# Side-chain swaps in a nanobody against a MarR family regulator

The binder covered a mostly helical surface of a MarR family DNA-binding transcriptional regulator from Lachnobacterium bovis, where nonpolar patches lay among acidic side chains. Nothing here was made or assayed: all structures and binding effects were computed.

Target sequence: MVRKKTVAESKTVAERKTAKEKKTAPEEKTTNITEKFKPGFVLGKFRKINIIVKKIWSNTWKDSTIDQELTPVQGATIGFLIDNSDRDLFQKDVEKEFNITGATATNILKCLEKCNMIRRESVENDGRLKKITVTELGKHHDENALRALKKIENNMFNGMSEEEIILFNNLLEKCVSNLEILSQNEIN

Starting nanobody: QVQLQESGGGLVQAGGSLRLSCAASGTFRRVVYTGWYRQAPGKEREFVATIYSNGLTAYADSVKGRFTISRDNAKNTVYLQMNSLKPEDTAVYYCAVFKIYAWGLEYFKRYWGQGTQVTVSS

Backbone model:
């Protein structure tokens, strides 16, 4: 069923102009940035940056005798546990933080324990609850990971002033916000 | 889970001052920056100010020279000093904390506070 456009309010305004036959309300002429740049002009750079960063990241761990490359969620789990070590932490906390299943969290924690990055200890209640703490090796690995990230970003921003870096971040936040809105509209 | 609590809002006459606080649980170790945002009735949430982990700050043009963002790492608290307040500054003010885990860059997390009302009467 085709819905008629109700331009009655626009016609009312247009009738005050007393033109014989009025054009439909002129379409707003907006400069579309993609008319000036080919599609993918900016998005291609984001993709290239991501690919290069992942390659540098993986190479960081290949030659380490102490540290090994963890999956993104495994490494993030260590960071989460360190940040919240002022309280007792359990598997459910990892599930909630990363929005993952119990089975996935179990696998992450088993792998981290096998690599000696965390310890799991039963609480005094003898329940199924196991308290999770990060080992000194896990803390050292996390510090190395943060140092590696800092090195990548420092090099990426070579030749940029502090003002340019701040502006770049603000522009990226605008892009993220715009795409989040678009994503919500497409899903709904 | 990061929990954020804003405080310091209230009713103030135009030209007056308020100081907002955003207290965070946990540490600022992985916080890349903390930002203040505001939302007036019927409007989109808009950026106000940011403080980065290295101490650099940025402000929306509408608040430059009137607002100052600062951080106390010992208290895990970020402040927004708002001077020369105008009726246009009336909004709910939210703090947001942006954390990045080095291993999982895709686990970038933005945490929002509950908001605090600021009302500037003419």
């Amino acid at each position: 069923m085709v819905r008629k456009k109700t331009v009655a309010e626009s016609k009312t305004v247009a009738e005050r102009k007393t033109a014989k036959e009025k054009k439909t309300a002129p379409e707003e002429k907006t400069t579309n940035i993609t008319e000036k740049f080919k599609p993918g002009f900016v998005l291609g750079k984001f993709r290239k940056i991501n690919i290069i960063v992942k390659k540098i990241w993986s190479n960081t761990w290949k030659d380490s005798t102490i540290d090994q490359e963890l999956t993104p969620v495994q490494g993030a789990t260590i960071g989460f546990l360190i940040d919240n070590s002022d309280r007792d932490l359990f598997q459910k906390d990892v599930e909630k933080e990363f929005n993952i299943t119990g089975a996935t969290a179990t696998n992450i924690l088993k792998c981290l324990e096998k690599c000696n990055m965390i310890r799991r200890e039963s609480v005094e209640n003898d329940g199924r609850l196991k308290k999770i703490t990060v080992t000194e090796l896990g803390k050292h690995h996390d510090e190395n990971a943060l140092r590696a990230l800092k090195k990548i970003e420092n090099n990426m921003f070579n030749g940029m002033s502090e003002e340019e870096i701040i502006l770049f971040n603000n522009l990226l936040e605008k892009c993220v916000s715009n795409l989040e809105i678009l994503s919500q509209n497409e899903i709904n | 889970q990061v929990q954020l609590q804003e405080s310091g809002g209230g009713l103030v006459q135009a030209g007056g001052s308020l100081r907002l606080s955003c207290a965070a649980s946990g540490t600022f170790r992985r916080v890349v920056y903390t930002g203040w945002y505001r939302q007036a009735p019927g409007k989109e949430r808009e950026f106000v100010a940011t403080i980065y982990s290295n101490g650099l700050t940025a402000y929306a043009d509408s608040v430059k020279g009137r607002f100052t963002i600062s951080r106390d790492n010992a208290k895990n608290t970020v402040y927004l000093q708002m001077n020369s307040l105008k009726p246009e500054d009336t909004a709910v003010y939210y703090c947001a904390v942006f954390k990045i885990y080095a291993w999982g860059l895709e686990y970038f997390k933005r945490y929002w506070g509950q908001g605090t009302q600021v009302t500037v009467s003419s």

Numbering ran sequentially along each chain rather than by an antibody scheme. Each round was compared with the incumbent, the best design up to then.

## Round 1: R29Y

Arg29 in the binder's CDR1 formed a salt bridge with target Asp142. Swapped for tyrosine, it gave a design predicted to match the incumbent, which stayed. Tyr29 rested against target Leu146, suggesting that the bridge was dispensable or that nonpolar contact compensated.

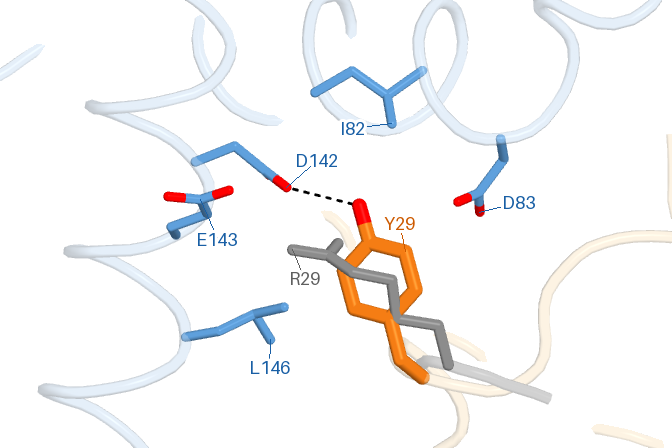
R29Y near target Asp142 and Leu146, with the old side chain gray, the new one orange and target residues blue. The close-ups each come from a single predicted structure, whose polar contacts are dashed; the description keeps to bonds found in a majority of the models.

## Round 2: R29K+W103G

Besides Arg29 with its bridge, this round changed CDR3 Trp103, which lay against target residues including Trp57, Leu70, Gly75 and Ala145. The predicted outcome was a gain of affinity, and both swaps were kept.

Lys29 met target Asp83, Gly103 only grazed the surface, and binder Lys99 lost its bridge to Asp83. The contacts did not explain the gain. Tryptophan may have crowded the site, but neither swap was tried alone.

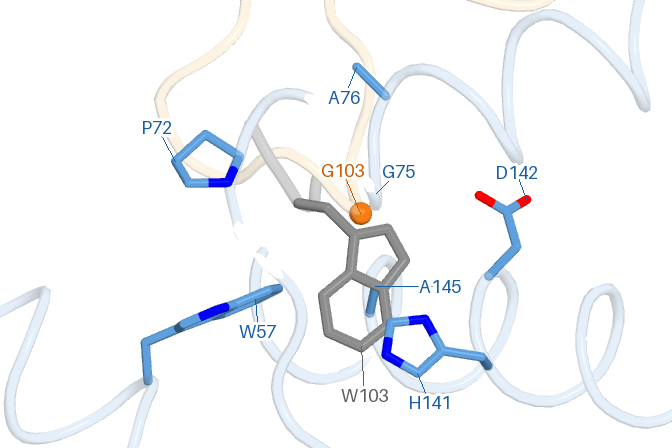
W103G with target Trp57, Gly75 and Ala145.

## Round 3: Y107R

CDR3 Tyr107 covered target Pro72, Val73, Ala76 and Phe98. The Y107R change hurt predicted binding and was dropped. Arginine kept the first three contacts but lost Phe98, and its charge probably suited this nonpolar patch poorly.

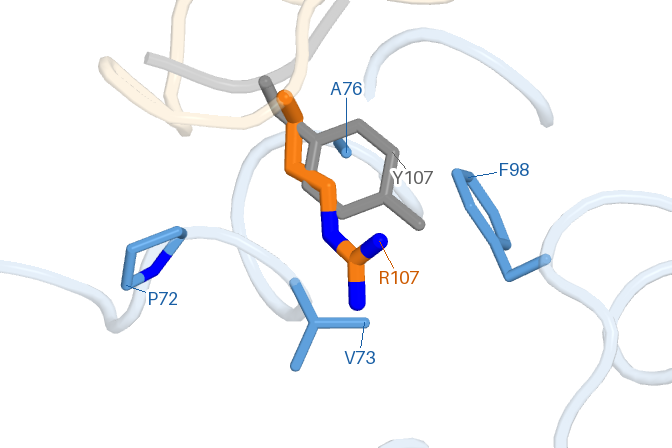
Y107R with target Pro72, Val73, Ala76 and Phe98.

## Round 4: A58N+K109L

CDR2 Ala58 brushed target Ile166 and Asn170, while CDR3 Lys109 hydrogen-bonded to the backbone of target Glu97. After A58N+K109L, the binder was expected to bind more loosely, so the incumbent stood.

Asn58 hardly reached Asn170, and Leu109 leaned on target Glu97 and Phe98 without the hydrogen bond. The pose shifted, bringing binder Glu106 near the like-charged target Glu153. Either the lost bond or this repulsion could have contributed.

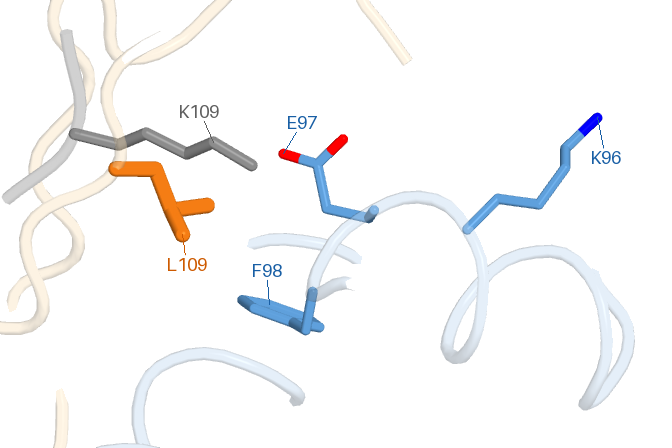
K109L with target Lys96, Glu97 and Phe98.

## Round 5: Y111L

CDR3 Tyr111 hydrogen-bonded to target Glu97. In mutant Y111L, computed binding was preserved, and the incumbent remained. Leucine made no lasting contact, so the bond apparently added little.

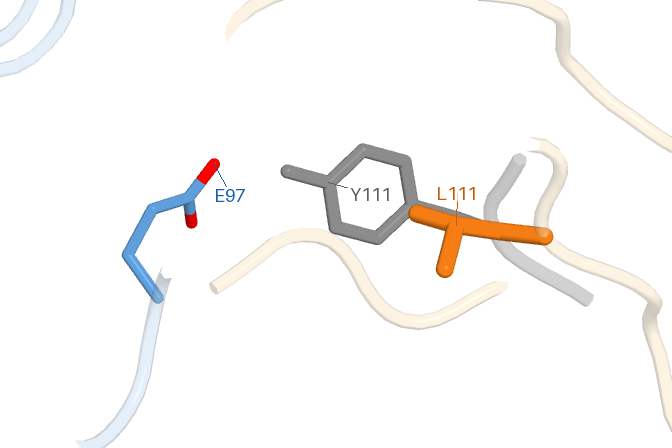
Y111L with target Glu97.

## Round 6: R110I

CDR3 Arg110 formed a salt bridge with target Glu173. For the R110I variant, the modelled interface bound about as before, and the swap was not kept. Ile110 only skimmed target Glu9, and a shifted pose again put binder Glu106 near target Glu153. The bridge seemed nonessential.

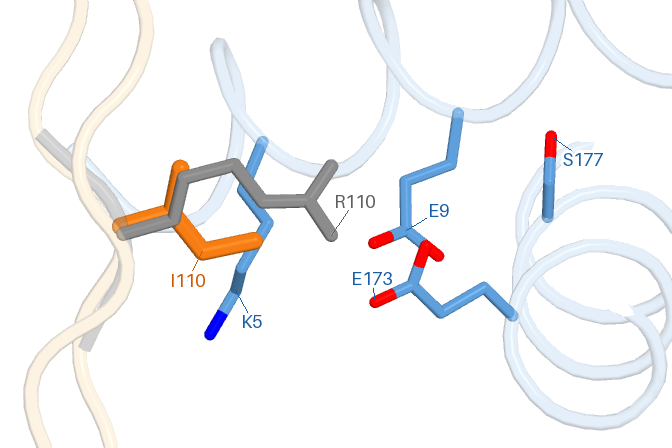
R110I with target Glu9 and Glu173.

## Round 7: E106G+Y107L

In the incumbent's CDR3, Glu106 had no stable contact, while Tyr107 covered the target patch around Pro72. The pair was predicted to outperform the incumbent and replaced it.

Gly106 lightly touched target Leu149, Leu107 held target Pro72, Val73 and Ala76, and binder Leu105 gained target Lys54. Removing an acid from near an acidic surface may have helped, as may a compact hydrophobe at 107. Leucine lost target Phe98 just as arginine had, so that loss alone hardly explained round 3.

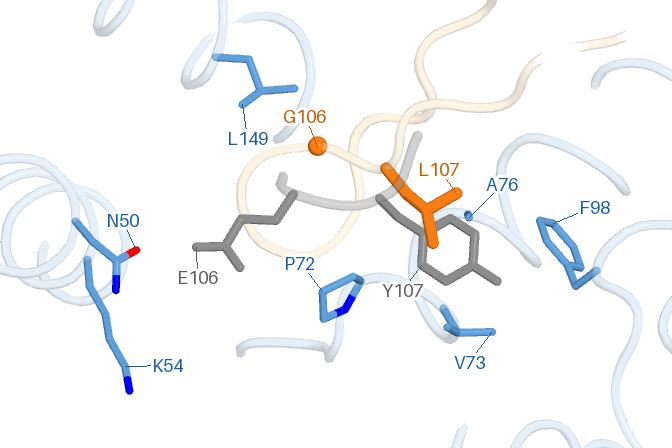
E106G+Y107L with target Pro72, Val73, Ala76 and Leu149.

## Round 8: Y33K+K109N

CDR1 Tyr33 lay against target Glu173 and hydrogen-bonded to it, while binder Lys109 bonded to the target's Glu97 backbone. The prediction was a loss of affinity, and both swaps were discarded.

Lys33 made a salt bridge with Glu173, and Asn109 kept the backbone bond and touched target Phe98. However, binder Tyr52 lost its bond to target Asn169, and binder Leu105 and Leu107 each lost a contact. The new charge pair apparently could not offset these disturbances.

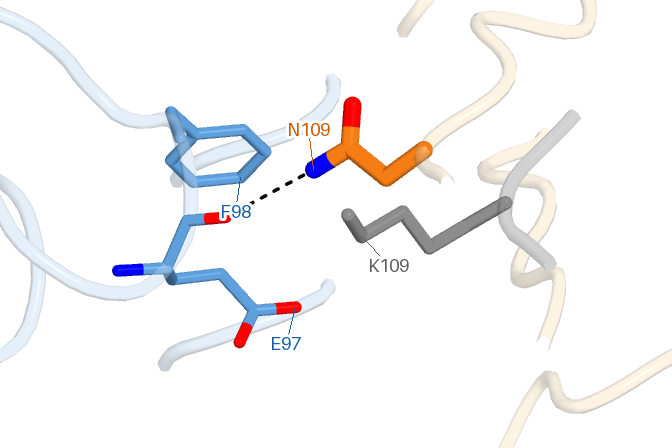
K109N with target Glu97 and Phe98.

## Round 9: F98L+Y101R

In CDR3, the binder's Phe98 grazed target Glu173. Binder Tyr101 nestled against target Ala76, Gly79, Phe80 and Phe98 and hydrogen-bonded to Glu97. The F98L+Y101R change hurt predicted binding severely and was rejected.

Leu98 had no persistent contact. Arg101 formed a salt bridge with Glu97 but lost Gly79 and Phe80, while binder Leu107 lost target Val73 and Ala76. An aromatic ring probably filled this site better than a flexible, charged chain.

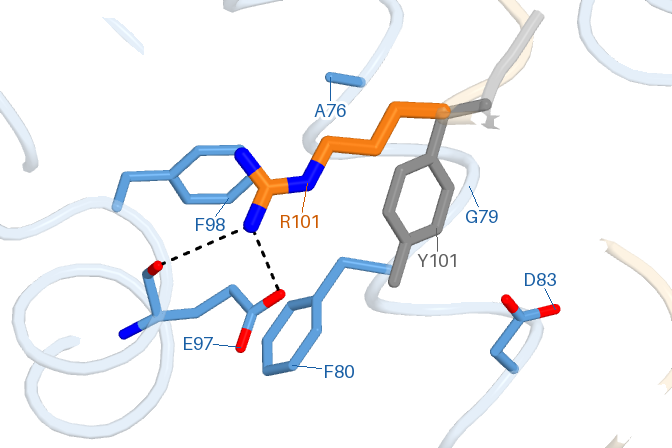
Y101R with target Ala76, Gly79, Phe80, Glu97 and Phe98.

## Round 10: L56Q+L105G

CDR2 Leu56 contacted target Glu162 and Ile166, and CDR3 Leu105 contacted target Val53, Lys54 and Trp57. After L56Q+L105G, the binder was expected to bind much as before, leaving the incumbent in place.

Gln56 kept Ile166 and hydrogen-bonded to Glu162, as did binder Asn54, while Gly105 made only glancing contacts. The polar gains may have balanced the lost packing, or neither leucine mattered much.

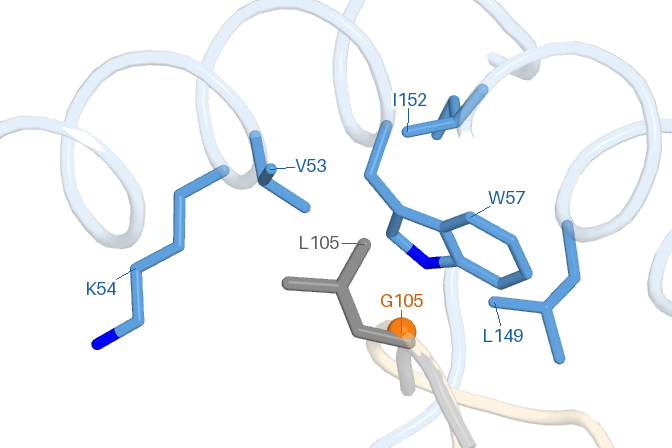
L105G with target Val53, Lys54 and Trp57.

## Round 11: G103S+G106K

In CDR3, Gly103 skimmed target residues including Trp57, Pro72 and Gly75, and Gly106 skimmed target Leu149. In the double mutant, computed binding was greatly diminished, and the glycines stayed.

Ser103 pressed on Gly75 and Lys106 on Pro72, while binder Tyr101 lost target Phe98 and binder Leu107 lost target Val73. The loop may have needed glycine's small size or backbone freedom at one or both positions.

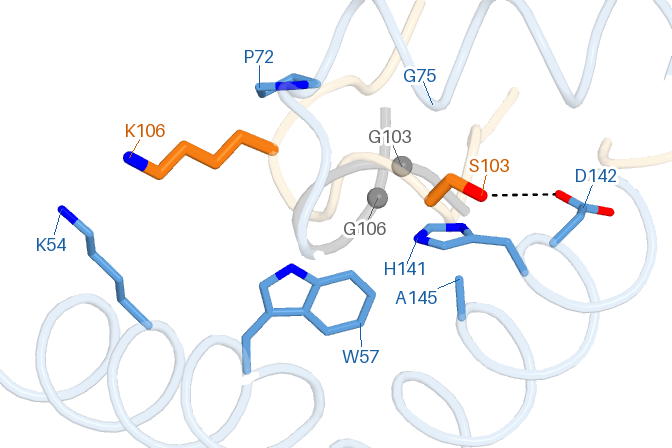
G103S+G106K with target Trp57, Pro72 and Gly75.

## Round 12: Y33L+Y52L

Binder Tyr33 bonded to target Glu173, while CDR2 Tyr52 lay on target Ile166 and hydrogen-bonded to Asn169 and Asn170. For this variant, the modelled interface bound worse, and the tyrosines were retained.

Leu33 lost steady contact and Leu52 scarcely reached Asn169. Leucine probably lacked the reach and hydroxyl suited to this polar helix face.

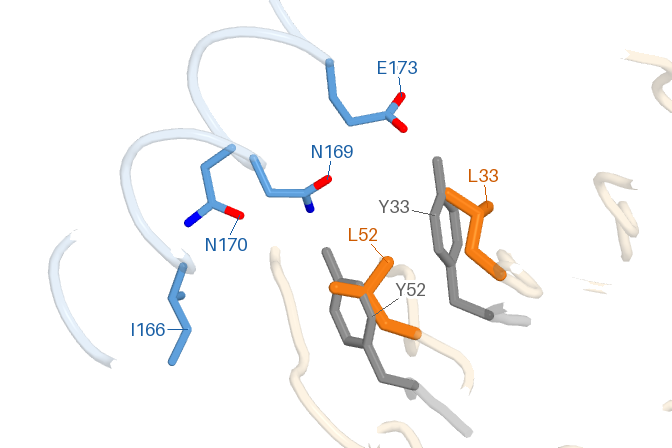
Y33L+Y52L with target Ile166, Asn169, Asn170 and Glu173.

## Round 13: R30K+L107V

CDR1 Arg30 touched target Gly79 and bridged to Asp83 and Asp142, while binder Leu107 covered target Pro72, Val73 and Ala76. The pair was predicted to match the incumbent and was not adopted.

Lys30 kept both salt bridges, and Val107 kept Pro72 and Ala76. Conserving charge at one position and nonpolar character at the other seemed sufficient.

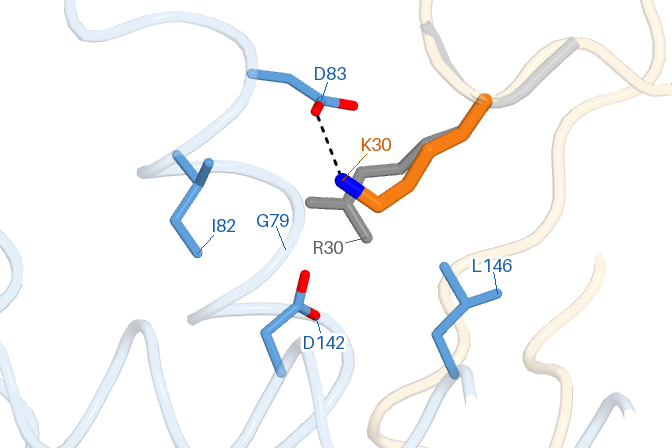
R30K with target Gly79, Asp83 and Asp142.

## Round 14: Y101R+G104D

Binder Tyr101 occupied its site by target Phe80, and CDR3 Gly104 brushed target Trp57, Leu70, Thr71 and Pro72. The predicted outcome was a large loss of affinity, so the incumbent stood.

Arg101 again bridged to target Glu97 but lost Gly79, Phe80 and now Phe98. Asp104 met Pro72, the pose moved, and binder Leu107 lost Pro72 and Val73. Two large losses sharing Y101R cast suspicion on it, though it was never tried alone.

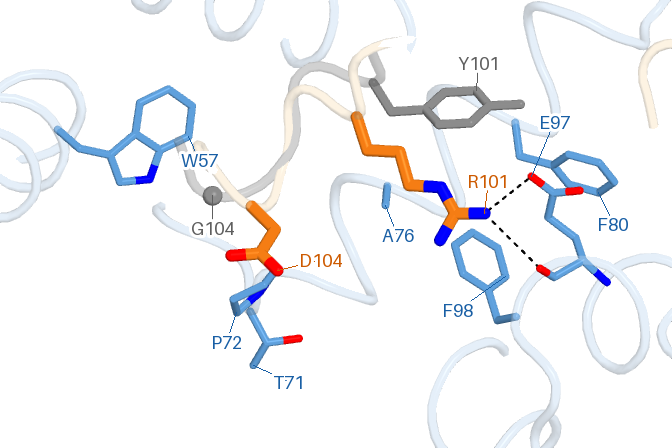
Y101R+G104D with target Pro72, Ala76, Phe80 and Glu97.

## Round 15: F28L

CDR1 Phe28 made no consistent target contact. The F28L change helped predicted binding and was kept. Leu28 made none either, but neighboring binder Thr27 gained a hydrogen bond to target Asn84, suggesting an indirect effect through loop shape.

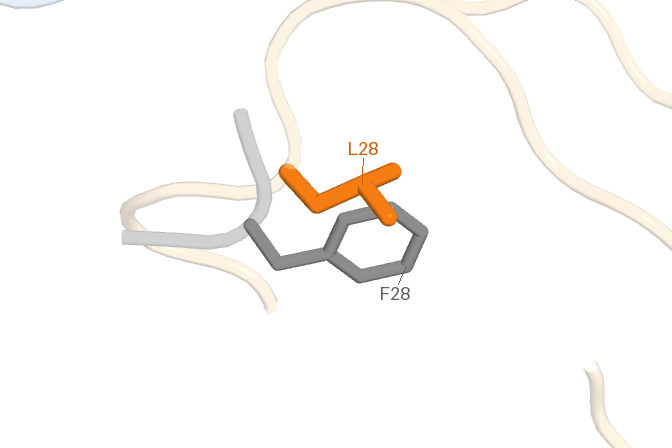
F28L, with no target residue close enough to be drawn.

## The resulting design

The best design carried F28L+R29K+W103G+E106G+Y107L. Its predicted binding was far better than the starting design's, with moderate confidence in the modelled interface.

Final sequence: QVQLQESGGGLVQAGGSLRLSCAASGTLKRVVYTGWYRQAPGKEREFVATIYSNGLTAYADSVKGRFTISRDNAKNTVYLQMNSLKPEDTAVYYCAVFKIYAGGLGLFKRYWGQGTQVTVSS

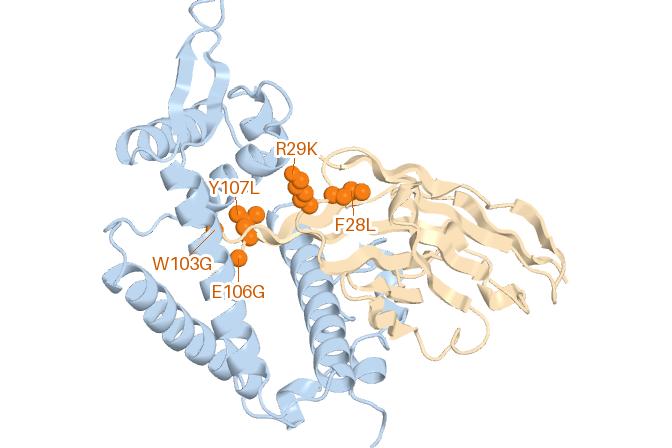
The whole final complex, with the target pale blue, the binder pale orange and side chains that differ from the start as orange spheres.

## What this target wanted from a binder

The predictions favored a CDR3 with tyrosine at 101, against target Ala76, Gly79, Phe80 and Phe98, and a compact hydrophobe at 107, over target Pro72 and Ala76. They favored glycine at binder positions 103, 104 and 106, although that evidence came from paired swaps.

Around this core, the best-scoring arrangement had a positive side chain at binder position 30 for target Asp83 and Asp142, and tyrosines at 33 and 52 for the helix bearing target Asn169 and Glu173. Leucine was preferred to phenylalanine at binder position 28. Both variants replacing binder Lys109 fared worse, though each carried another swap, whereas binder positions 29, 56, 105, 110 and 111 tolerated the changes tried.

The predictions argued against arginine at binder positions 101 or 107, against adding side chains at the CDR3 glycines, and against trading a well-seated tyrosine for a salt bridge.